Scientist: The target is the bacterial UPF0235 protein AUK42_04365. Its site combines a helix, neighbouring strands and loops.

Target sequence: MSNHINNCFKIVGNDIIIKIRIIPGSSKNKIIGVYNDTLKITLTAPPVEGKANKKCILYLSKYFDIANSNIEILSGKSSRNKLIKIYNIDQDDFLNKLKKIN

Starting nanobody: QWQLVESGGGLVQAGGSLRLSCTASGFTIDDFSFGWYRQTAGNEREWVAFINTDGNTVYADSVKGRFTISRDNAKNTVYLQMNSLKPEDTAVYYCAAKLKRRRNKAHWGQGTPVTVSS

Predicted complex (target, then binder):
Amino acid sequence: MSNHINNCFKIVGNDIIIKIRIIPGSSKNKIIGVYNDTLKITLTAPPVEGKANKKCILYLSKYFDIANSNIEILSGKSSRNKLIKIYNIDQDDFLNKLKKIN
Amino acid sequence: QWQLVESGGGLVQAGGSLRLSCTASGFTIDDFSFGWYRQTAGNEREWVAFINTDGNTVYADSVKGRFTISRDNAKNTVYLQMNSLKPEDTAVYYCAAKLKRRRNKAHWGQGTPVTVSS
């Protein structure tokens, strides 16, 4: 079992904290994979902080089936590299969805 | 009677290995995810490893490459294989079970002490 895909996040109680790099201005929203312990995501939003951040939250919400209000950007609001906390997530399902990326 | 019982702790030299077991009684573990945690005096419990119902695993940075969590549903048991032990791994180790699709309260064992001497 490859553990590199799971290097992008850690368990915190009932939550997770995940490292994400966004690529705004893309043709579609897509999870590309895990590179350098960071989940790389393309987003259709322009490279403008508020729009890219909102699209990032909406995409993660849809992909992982969690409420928008349970997703918080802990750091990197002005950066393509973000540290994001997802509250009260089904950790069992999260691991399964993350494994499917490969 | 519903229980989780940890075992396999003890005293071991640095560089050595131990295998911890967490055995459930009163329920079957098939639909439960499991975590291993550890606690030293005066500190909060620290997450160590997690295994979901499908056998996918994730580890804390401090133990990656040295510890392996596994499950054997037929034996109703979850394991923590601890290799290359360091004095910093000295703690009481706890397992915790959580029913999949539920985000509420985990069920905890009573703990097994591990001491790693230099």

Colleague: All structures and binding effects here are computed predictions, not measurements. Numbering runs sequentially along each chain, without an antibody scheme. Mutated residues are the binder's, and their contact partners are the target's.

Scientist: The first trial combines Asn56Asp, Leu99His, Arg102Ser and Ala106Lys. Of these, only Asn56, in CDR2, has steady contacts, resting on Leu95 and hydrogen-bonding to Asn96.

Colleague: The set is predicted to diminish binding sharply, and no reliable pose emerges. A charge beside nonpolar Leu95 may be costly, but the mutations cannot be separated.

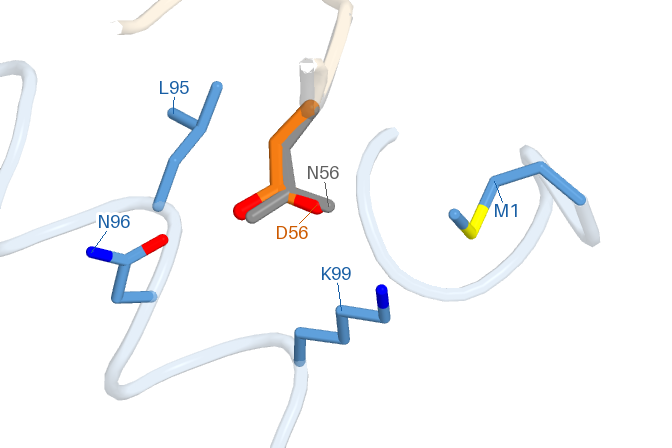
Asn56Asp is overlaid on the earlier pose, old side chain gray and new orange, with target Leu95, Asn96 and Lys99 blue. Dashes in these pictures mark polar contacts in a single prediction; the text goes by what most predictions agree on, which may be fewer bonds.

Scientist: What about Asn56Ile alone, beside the same Leu95 and Asn96?

Colleague: Predicted binding is about unchanged, so the starting design remains the incumbent, our best so far. Isoleucine lies against Leu95, Asn96 and Lys99, perhaps offsetting the lost hydrogen bond with packing.

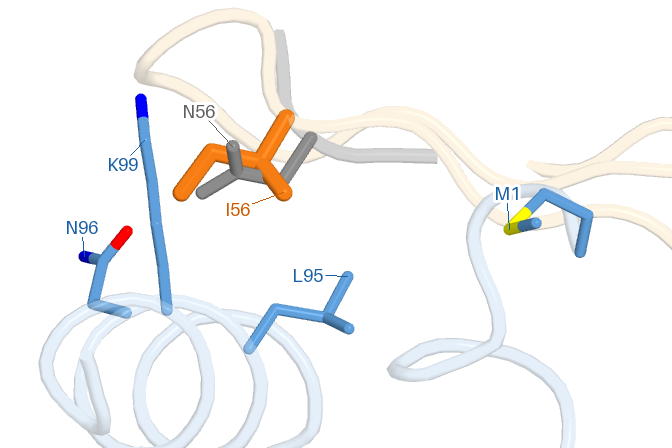
Asn56Ile is shown with target Leu95, Asn96 and Lys99.

Scientist: And Ala106Phe, at a CDR3 position without steady target contact?

Colleague: That is predicted to diminish binding greatly, leaving no dependable pose. Contacts don't explain it, though a bulky ring might disturb the loop.

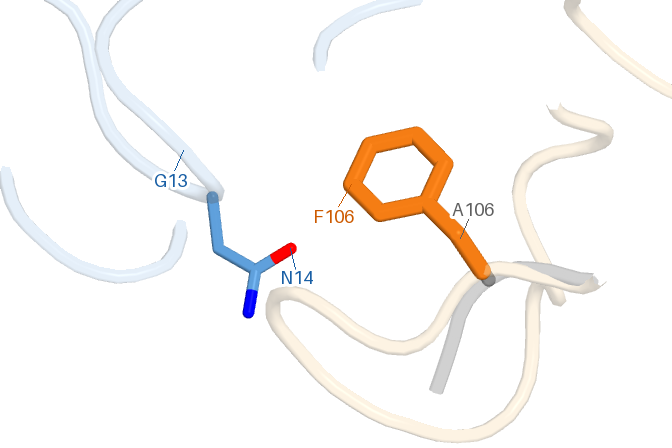
Ala106Phe is overlaid on the earlier pose near target Gly13 and Asn14.

Scientist: Next come Ser33Phe, Lys100Arg, Arg101Lys and Arg103Val. Ser33 grazes Asp92, Lys100 rests on it, Arg101 brushes Asp90, and Arg103 meets Asn88 and Ile89.

Colleague: Together they are predicted to diminish binding severely. The pose is uncertain; crowding near Asp92 is one possible cause.

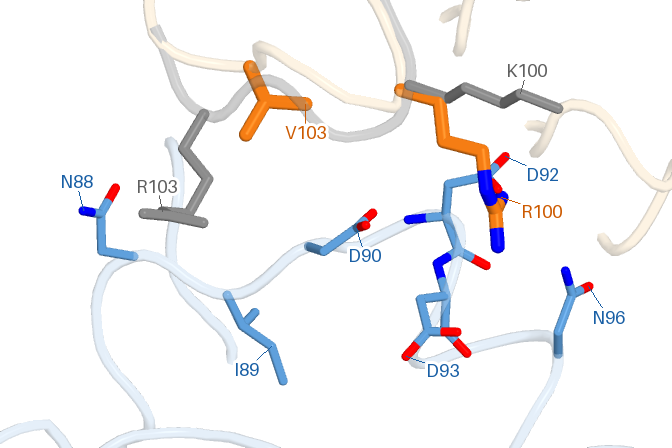
Arg103Val and Lys100Arg are overlaid on the earlier pose near target Asn88, Ile89 and Asp92.

Scientist: Thr53 sits against Asp92, hydrogen-bonding through both backbone and side chain. What does Thr53Arg do?

Colleague: It is predicted to diminish binding strongly, with no trustworthy pose. Arginine complements aspartate's charge, but probably cannot reproduce the short hydroxyl's geometry.

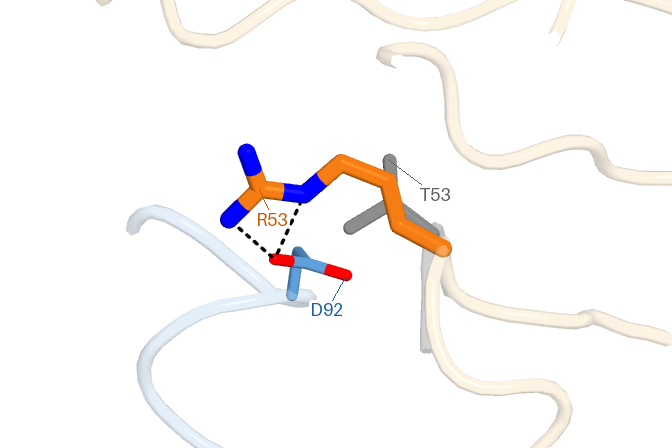
Thr53Arg is shown with target Asp92.

Scientist: And Asn52Ile? Asn52 touches Asp92 and Leu95, and hydrogen-bonds to Asn96 and the Asp92 backbone.

Colleague: This is predicted to diminish binding greatly, and placement is unresolved. Isoleucine is similar in size, but its side chain cannot make those hydrogen bonds, which likely anchor CDR2 to the helix.

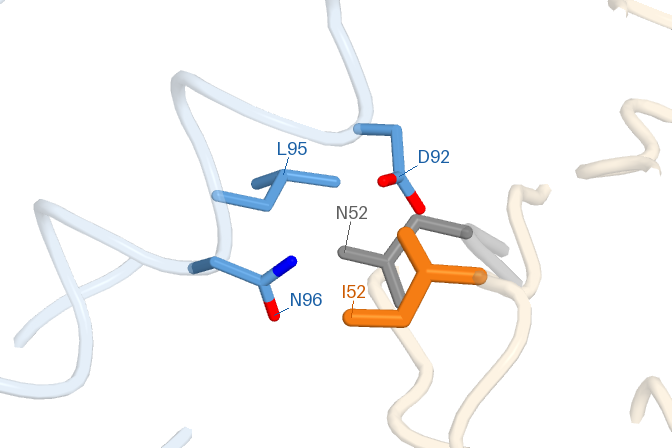
Asn52Ile is shown with target Asp92, Leu95 and Asn96.

Scientist: Consider Ser33Thr, Asn56Gln, Lys98His and Arg103His. Lys98 hydrogen-bonds to Asn14, Ser33 and Asn56 face the helix, and Arg103 meets Asn88 and Ile89.

Colleague: The combination is predicted to diminish binding steeply, without a reliable pose. Shorter, mostly neutral histidines may miss their partners, although the other mutations could matter as much.

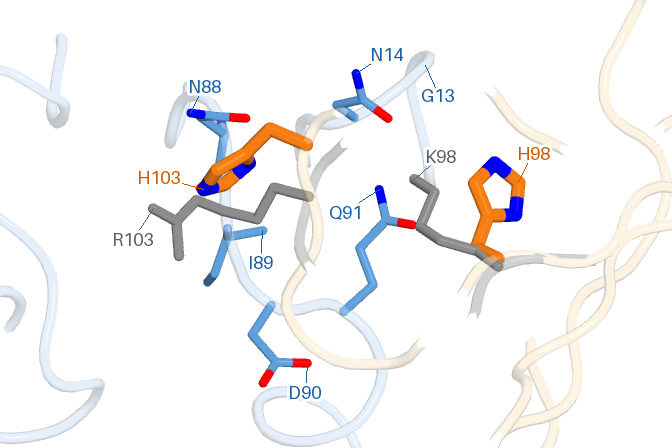
Arg103His and Lys98His are overlaid on the earlier pose near target Asn14, Asn88 and Ile89.

Scientist: How about Gly55Asp, Asn56Ile, Lys98Arg and Asn104Gly? Gly55 and Asn104 lack steady contacts, while Asn56 bonds to Asn96 and Lys98 to Asn14.

Colleague: These are predicted to boost binding greatly, and all four enter the new incumbent. Ile56 lies against Leu95, Asn96 and Lys99, and Arg98 hydrogen-bonds to both Asn14 and Gln91. The backbones of Asp55 and Gly104 bond to Asn3 and Asn88 respectively, while binder Lys64 loses its bond to target Asn7. Since Asn56Ile alone is neutral, the gain probably needs other changes, perhaps arginine's branched tip bridging loop and helix.

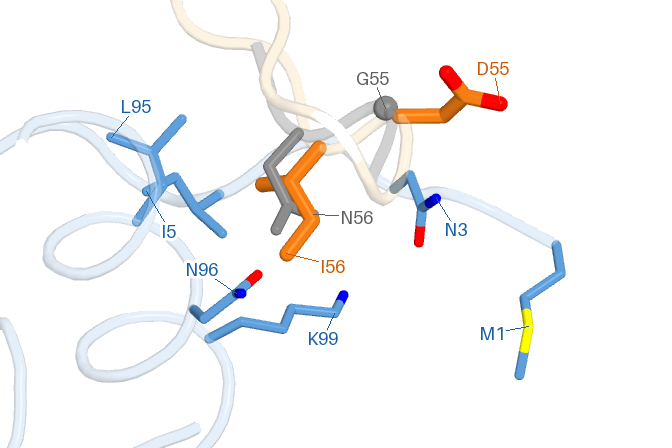
Asn56Ile and Gly55Asp are shown with target Asn3, Leu95, Asn96 and Lys99.

Scientist: Now take Asn52Arg, Asp54Phe, Thr57His and Arg103Asn. Asn52 bonds to Asp92 and Asn96, Asp54 to Asn3 and Asn96, Thr57 to Asn3, and Arg103 to the Asp65 backbone.

Colleague: They are predicted to diminish binding drastically, with no clear placement. Larger CDR2 side chains plausibly break up the hydrogen-bond network.

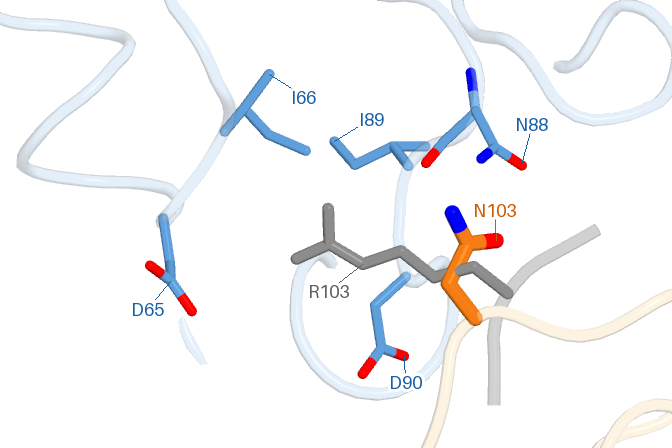
Arg103Asn is overlaid on the earlier pose near target Asp65, Asn88 and Asp90.

Scientist: What of Asp55Gly and Ile56Asn with Arg101Gly and Ala106Pro? Asp55 bonds to Asn3, Ile56 covers the helix, Arg101 brushes Asp90, and Ala106 has no steady partner.

Colleague: This trial is predicted to diminish binding. Asn56 hydrogen-bonds to Asn96 and Lys99, but Gly55 loses Asn3; Gly101 and Pro106 only graze the target. Binder Lys64 regains target Asn7, and binder Lys100 leaves target Asp92. The added hydrogen bonds apparently fail to compensate for the other changes.

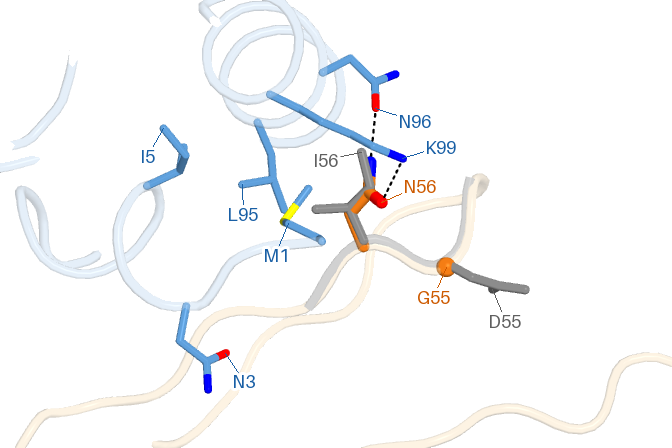
Ile56Asn and Asp55Gly are shown with target Asn3, Leu95, Asn96 and Lys99.

Scientist: Then Thr53Lys, Asp54His, Val58Met and Arg103His? Thr53 holds Asp92, Asp54 holds Asn3 and Asn96, Val58 nestles against Asn7, Phe9 and Leu95, and Arg103 reaches Asp65, Asn88 and Asp90.

Colleague: The group is predicted to diminish binding sharply, leaving the pose uncertain. Losing threonine's hydroxyl or crowding valine's niche could each contribute.

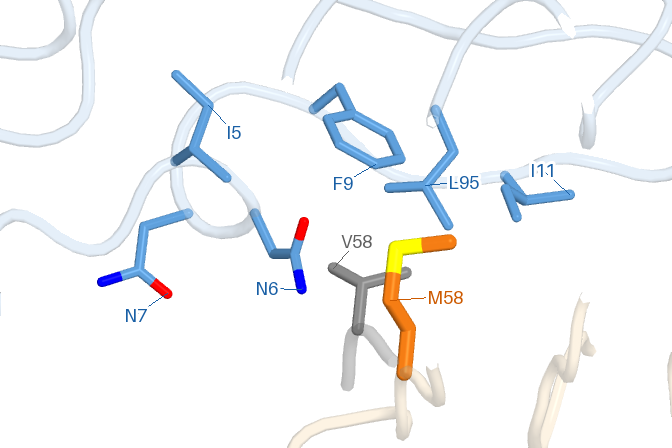
Val58Met is shown with target Asn7, Phe9 and Leu95.

Scientist: Tyr59 leans on His4, and its backbone bonds to Asn7. What happens with Tyr59Ser?

Colleague: It is predicted to boost binding and joins the incumbent. Serine keeps the backbone bond. On the binder, Trp47 gains packing with target Phe9, Thr57 a hydrogen bond to target His4, and Asp61 a salt bridge to target Lys19, while Lys100 leaves target Asp92. Removing the ring may let neighbours settle closer.

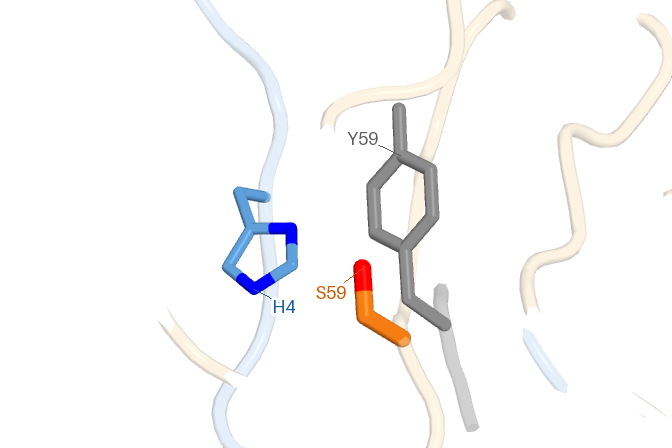
Tyr59Ser is shown with target His4.

Scientist: Gly104 now only skims Asn14 and Asn88. What about Gly104Asn?

Colleague: Binding is predicted to stay about level, so glycine remains. Asparagine rests on Asn14, a contact that seems to add little.

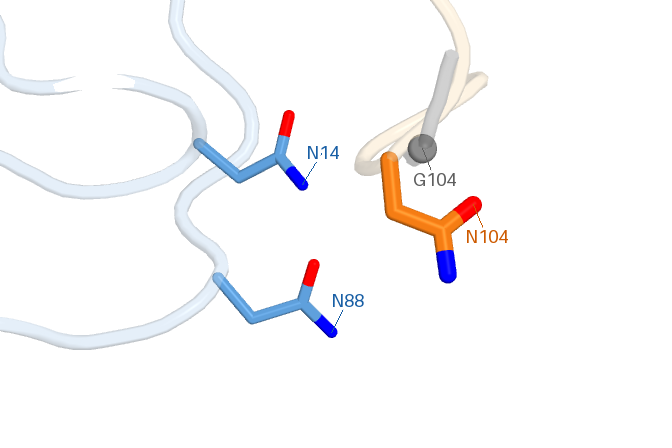
Gly104Asn is shown with target Asn14 and Asn88.

Scientist: And Ile56Thr, where isoleucine now touches Ile5, Leu95, Asn96 and Lys99?

Colleague: That mutation is predicted to diminish binding severely, with no dependable pose. Threonine may be too short to supply either isoleucine's packing or asparagine's hydrogen bonds.

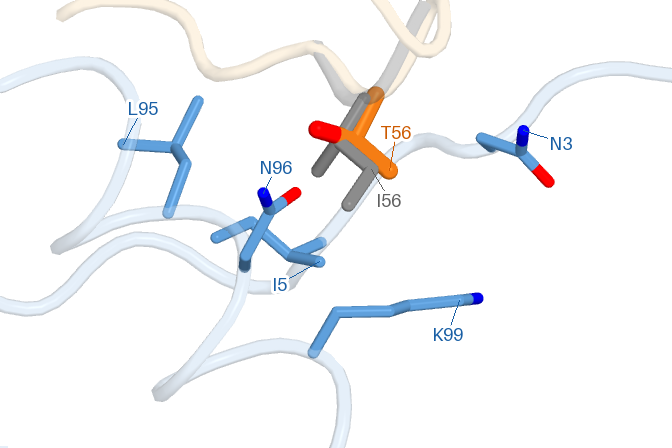
Ile56Thr is overlaid on the earlier pose near target Ile5, Leu95, Asn96 and Lys99.

Scientist: Suppose Ile56Asp accompanies Ser59Tyr, Arg98Lys and Gly104Asn. Ile56 fills that same patch, Ser59 bonds to Asn7, Arg98 to Asn14 and Gln91, and Gly104 skims Asn14 and Asn88.

Colleague: They are predicted to diminish binding greatly, and placement is unclear. A carboxylate beside Ile5 and Leu95 probably compounds the cost of undoing earlier changes.

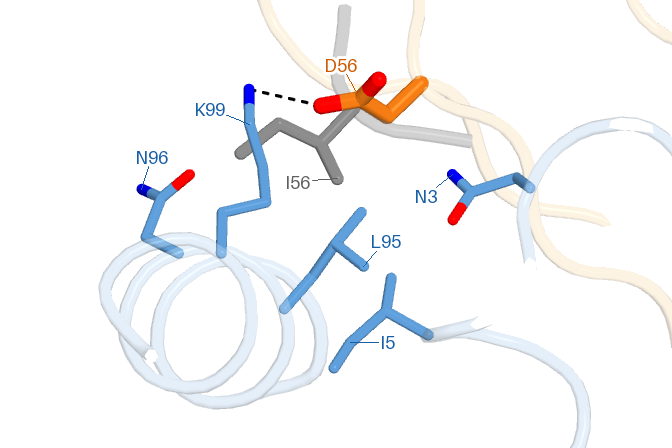
Ile56Asp is shown with target Ile5, Leu95, Asn96 and Lys99.

Scientist: What about Phe50Trp, Thr53Ala, Ile56Leu and Val58Ile? Phe50 touches Ile11, Gln91 and Leu95, Thr53 bonds to Asp92, and Ile56 and Val58 share Ile5 and Leu95.

Colleague: The set is predicted to diminish binding heavily, without a credible pose. The nonpolar cluster may be sensitive to shape, or the missing threonine hydroxyl may be responsible.

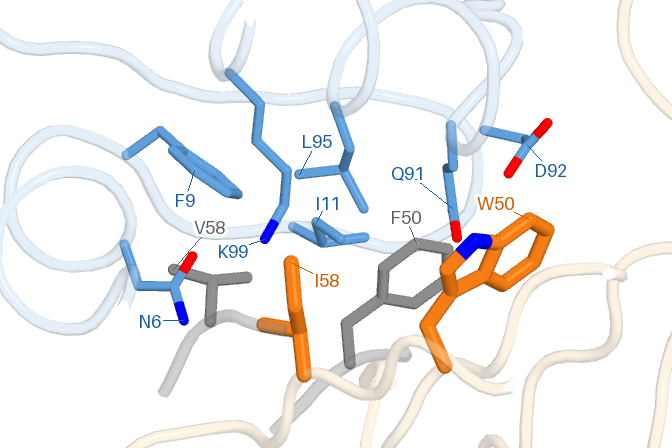
Val58Ile and Phe50Trp are shown with target Phe9, Ile11, Gln91 and Leu95.

Scientist: Ser33, in CDR1, only grazes Asp92. How does Ser33Thr fare alone?

Colleague: One added methyl group is predicted to diminish binding sharply. Thr33 presses on Asp92. Binder Thr57 trades its bonds to target Asn3 and His4 for one to Asn6, which binder Val58 also touches, and binder Trp47 loses target Phe9. The extra bulk seems to shift the wider interface.

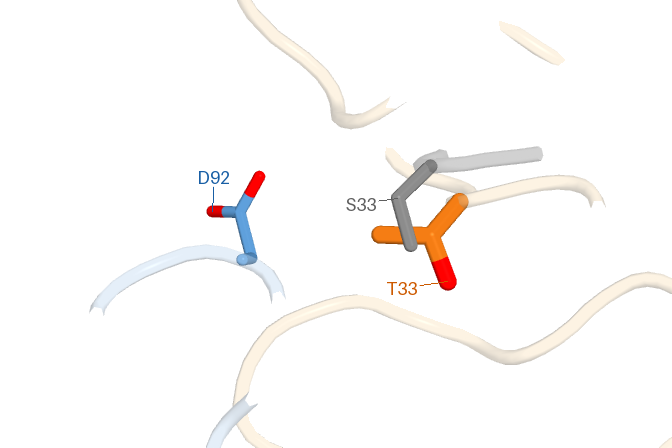
Ser33Thr is shown with target Asp92.

Scientist: And Arg101Lys, where arginine brushes Asp90?

Colleague: Essentially no change in binding is predicted, and the incumbent stands. Lysine brushes Asp90 too, suggesting that either cation suits this peripheral spot.

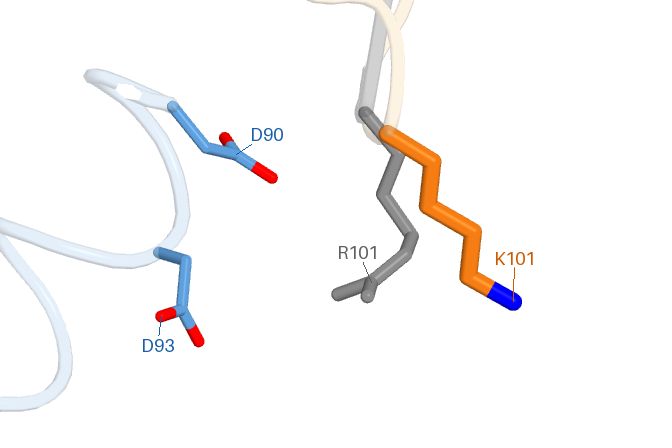
Arg101Lys is shown with target Asp90 and Asp93.

Scientist: Take Ile56Leu, Thr57Asn, Arg101Tyr and Arg103Met. Ile56 spans Ile5 and the helix, Thr57 pairs backbones with Asn3 and Ile5 and bonds to His4, and both arginines border Asp90.

Colleague: Collectively they are predicted to diminish binding greatly, with the pose unresolved. Altered CDR2 fit or lost positive charge near Asp90 could explain it.

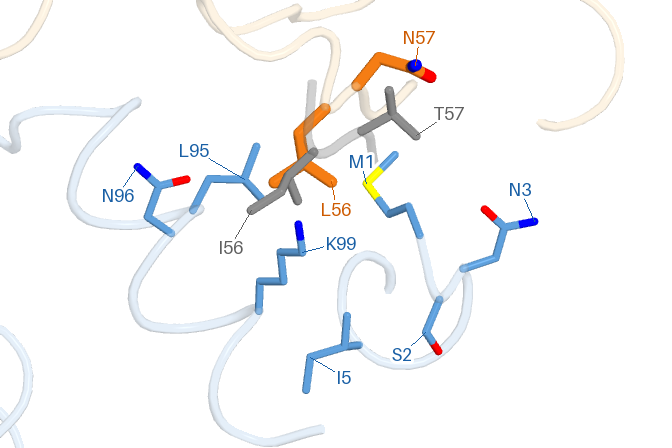
Ile56Leu and Thr57Asn are overlaid on the earlier pose near target Asn3, Ile5 and Leu95.

Scientist: Which design comes out best overall?

Colleague: The one carrying Gly55Asp, Asn56Ile, Tyr59Ser, Lys98Arg and Asn104Gly. Together these are predicted to boost binding greatly over the start, with a confidently modelled interface.

Final sequence: QWQLVESGGGLVQAGGSLRLSCTASGFTIDDFSFGWYRQTAGNEREWVAFINTDDITVSADSVKGRFTISRDNAKNTVYLQMNSLKPEDTAVYYCAARLKRRRGKAHWGQGTPVTVSS

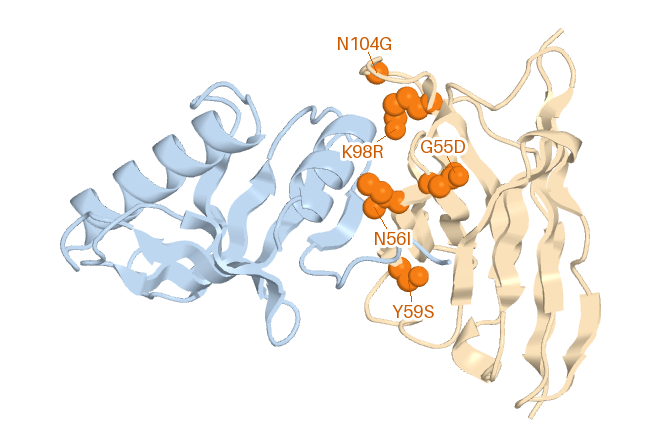
The final complex shows the target pale blue, the binder pale orange, and side chains differing from the start as orange spheres.

Scientist: So what does this target want from a binder?

Colleague: The predictions favor a closely fitted nonpolar cluster, with binder Trp47, Phe50, Ile56 and Val58 covering target Ile5, Phe9, Ile11 and Leu95. Beside it, the binder's short polar Asn52, Thr53 and Asp54 supply hydrogen bonds to target Asp92 and Asn96.

They also favor serine over tyrosine at binder position 59, with the backbones of Thr57 and Ser59 holding the target's N-terminal loop. Binder Arg98 links target Asn14 and Gln91, though its contribution is never isolated.

Binder position 101 tolerates lysine, and 104 asparagine. The predictions argue against extra bulk at 33 or 106, a nonpolar replacement at 52, a long cation at 53, and threonine or, less certainly, aspartate at 56.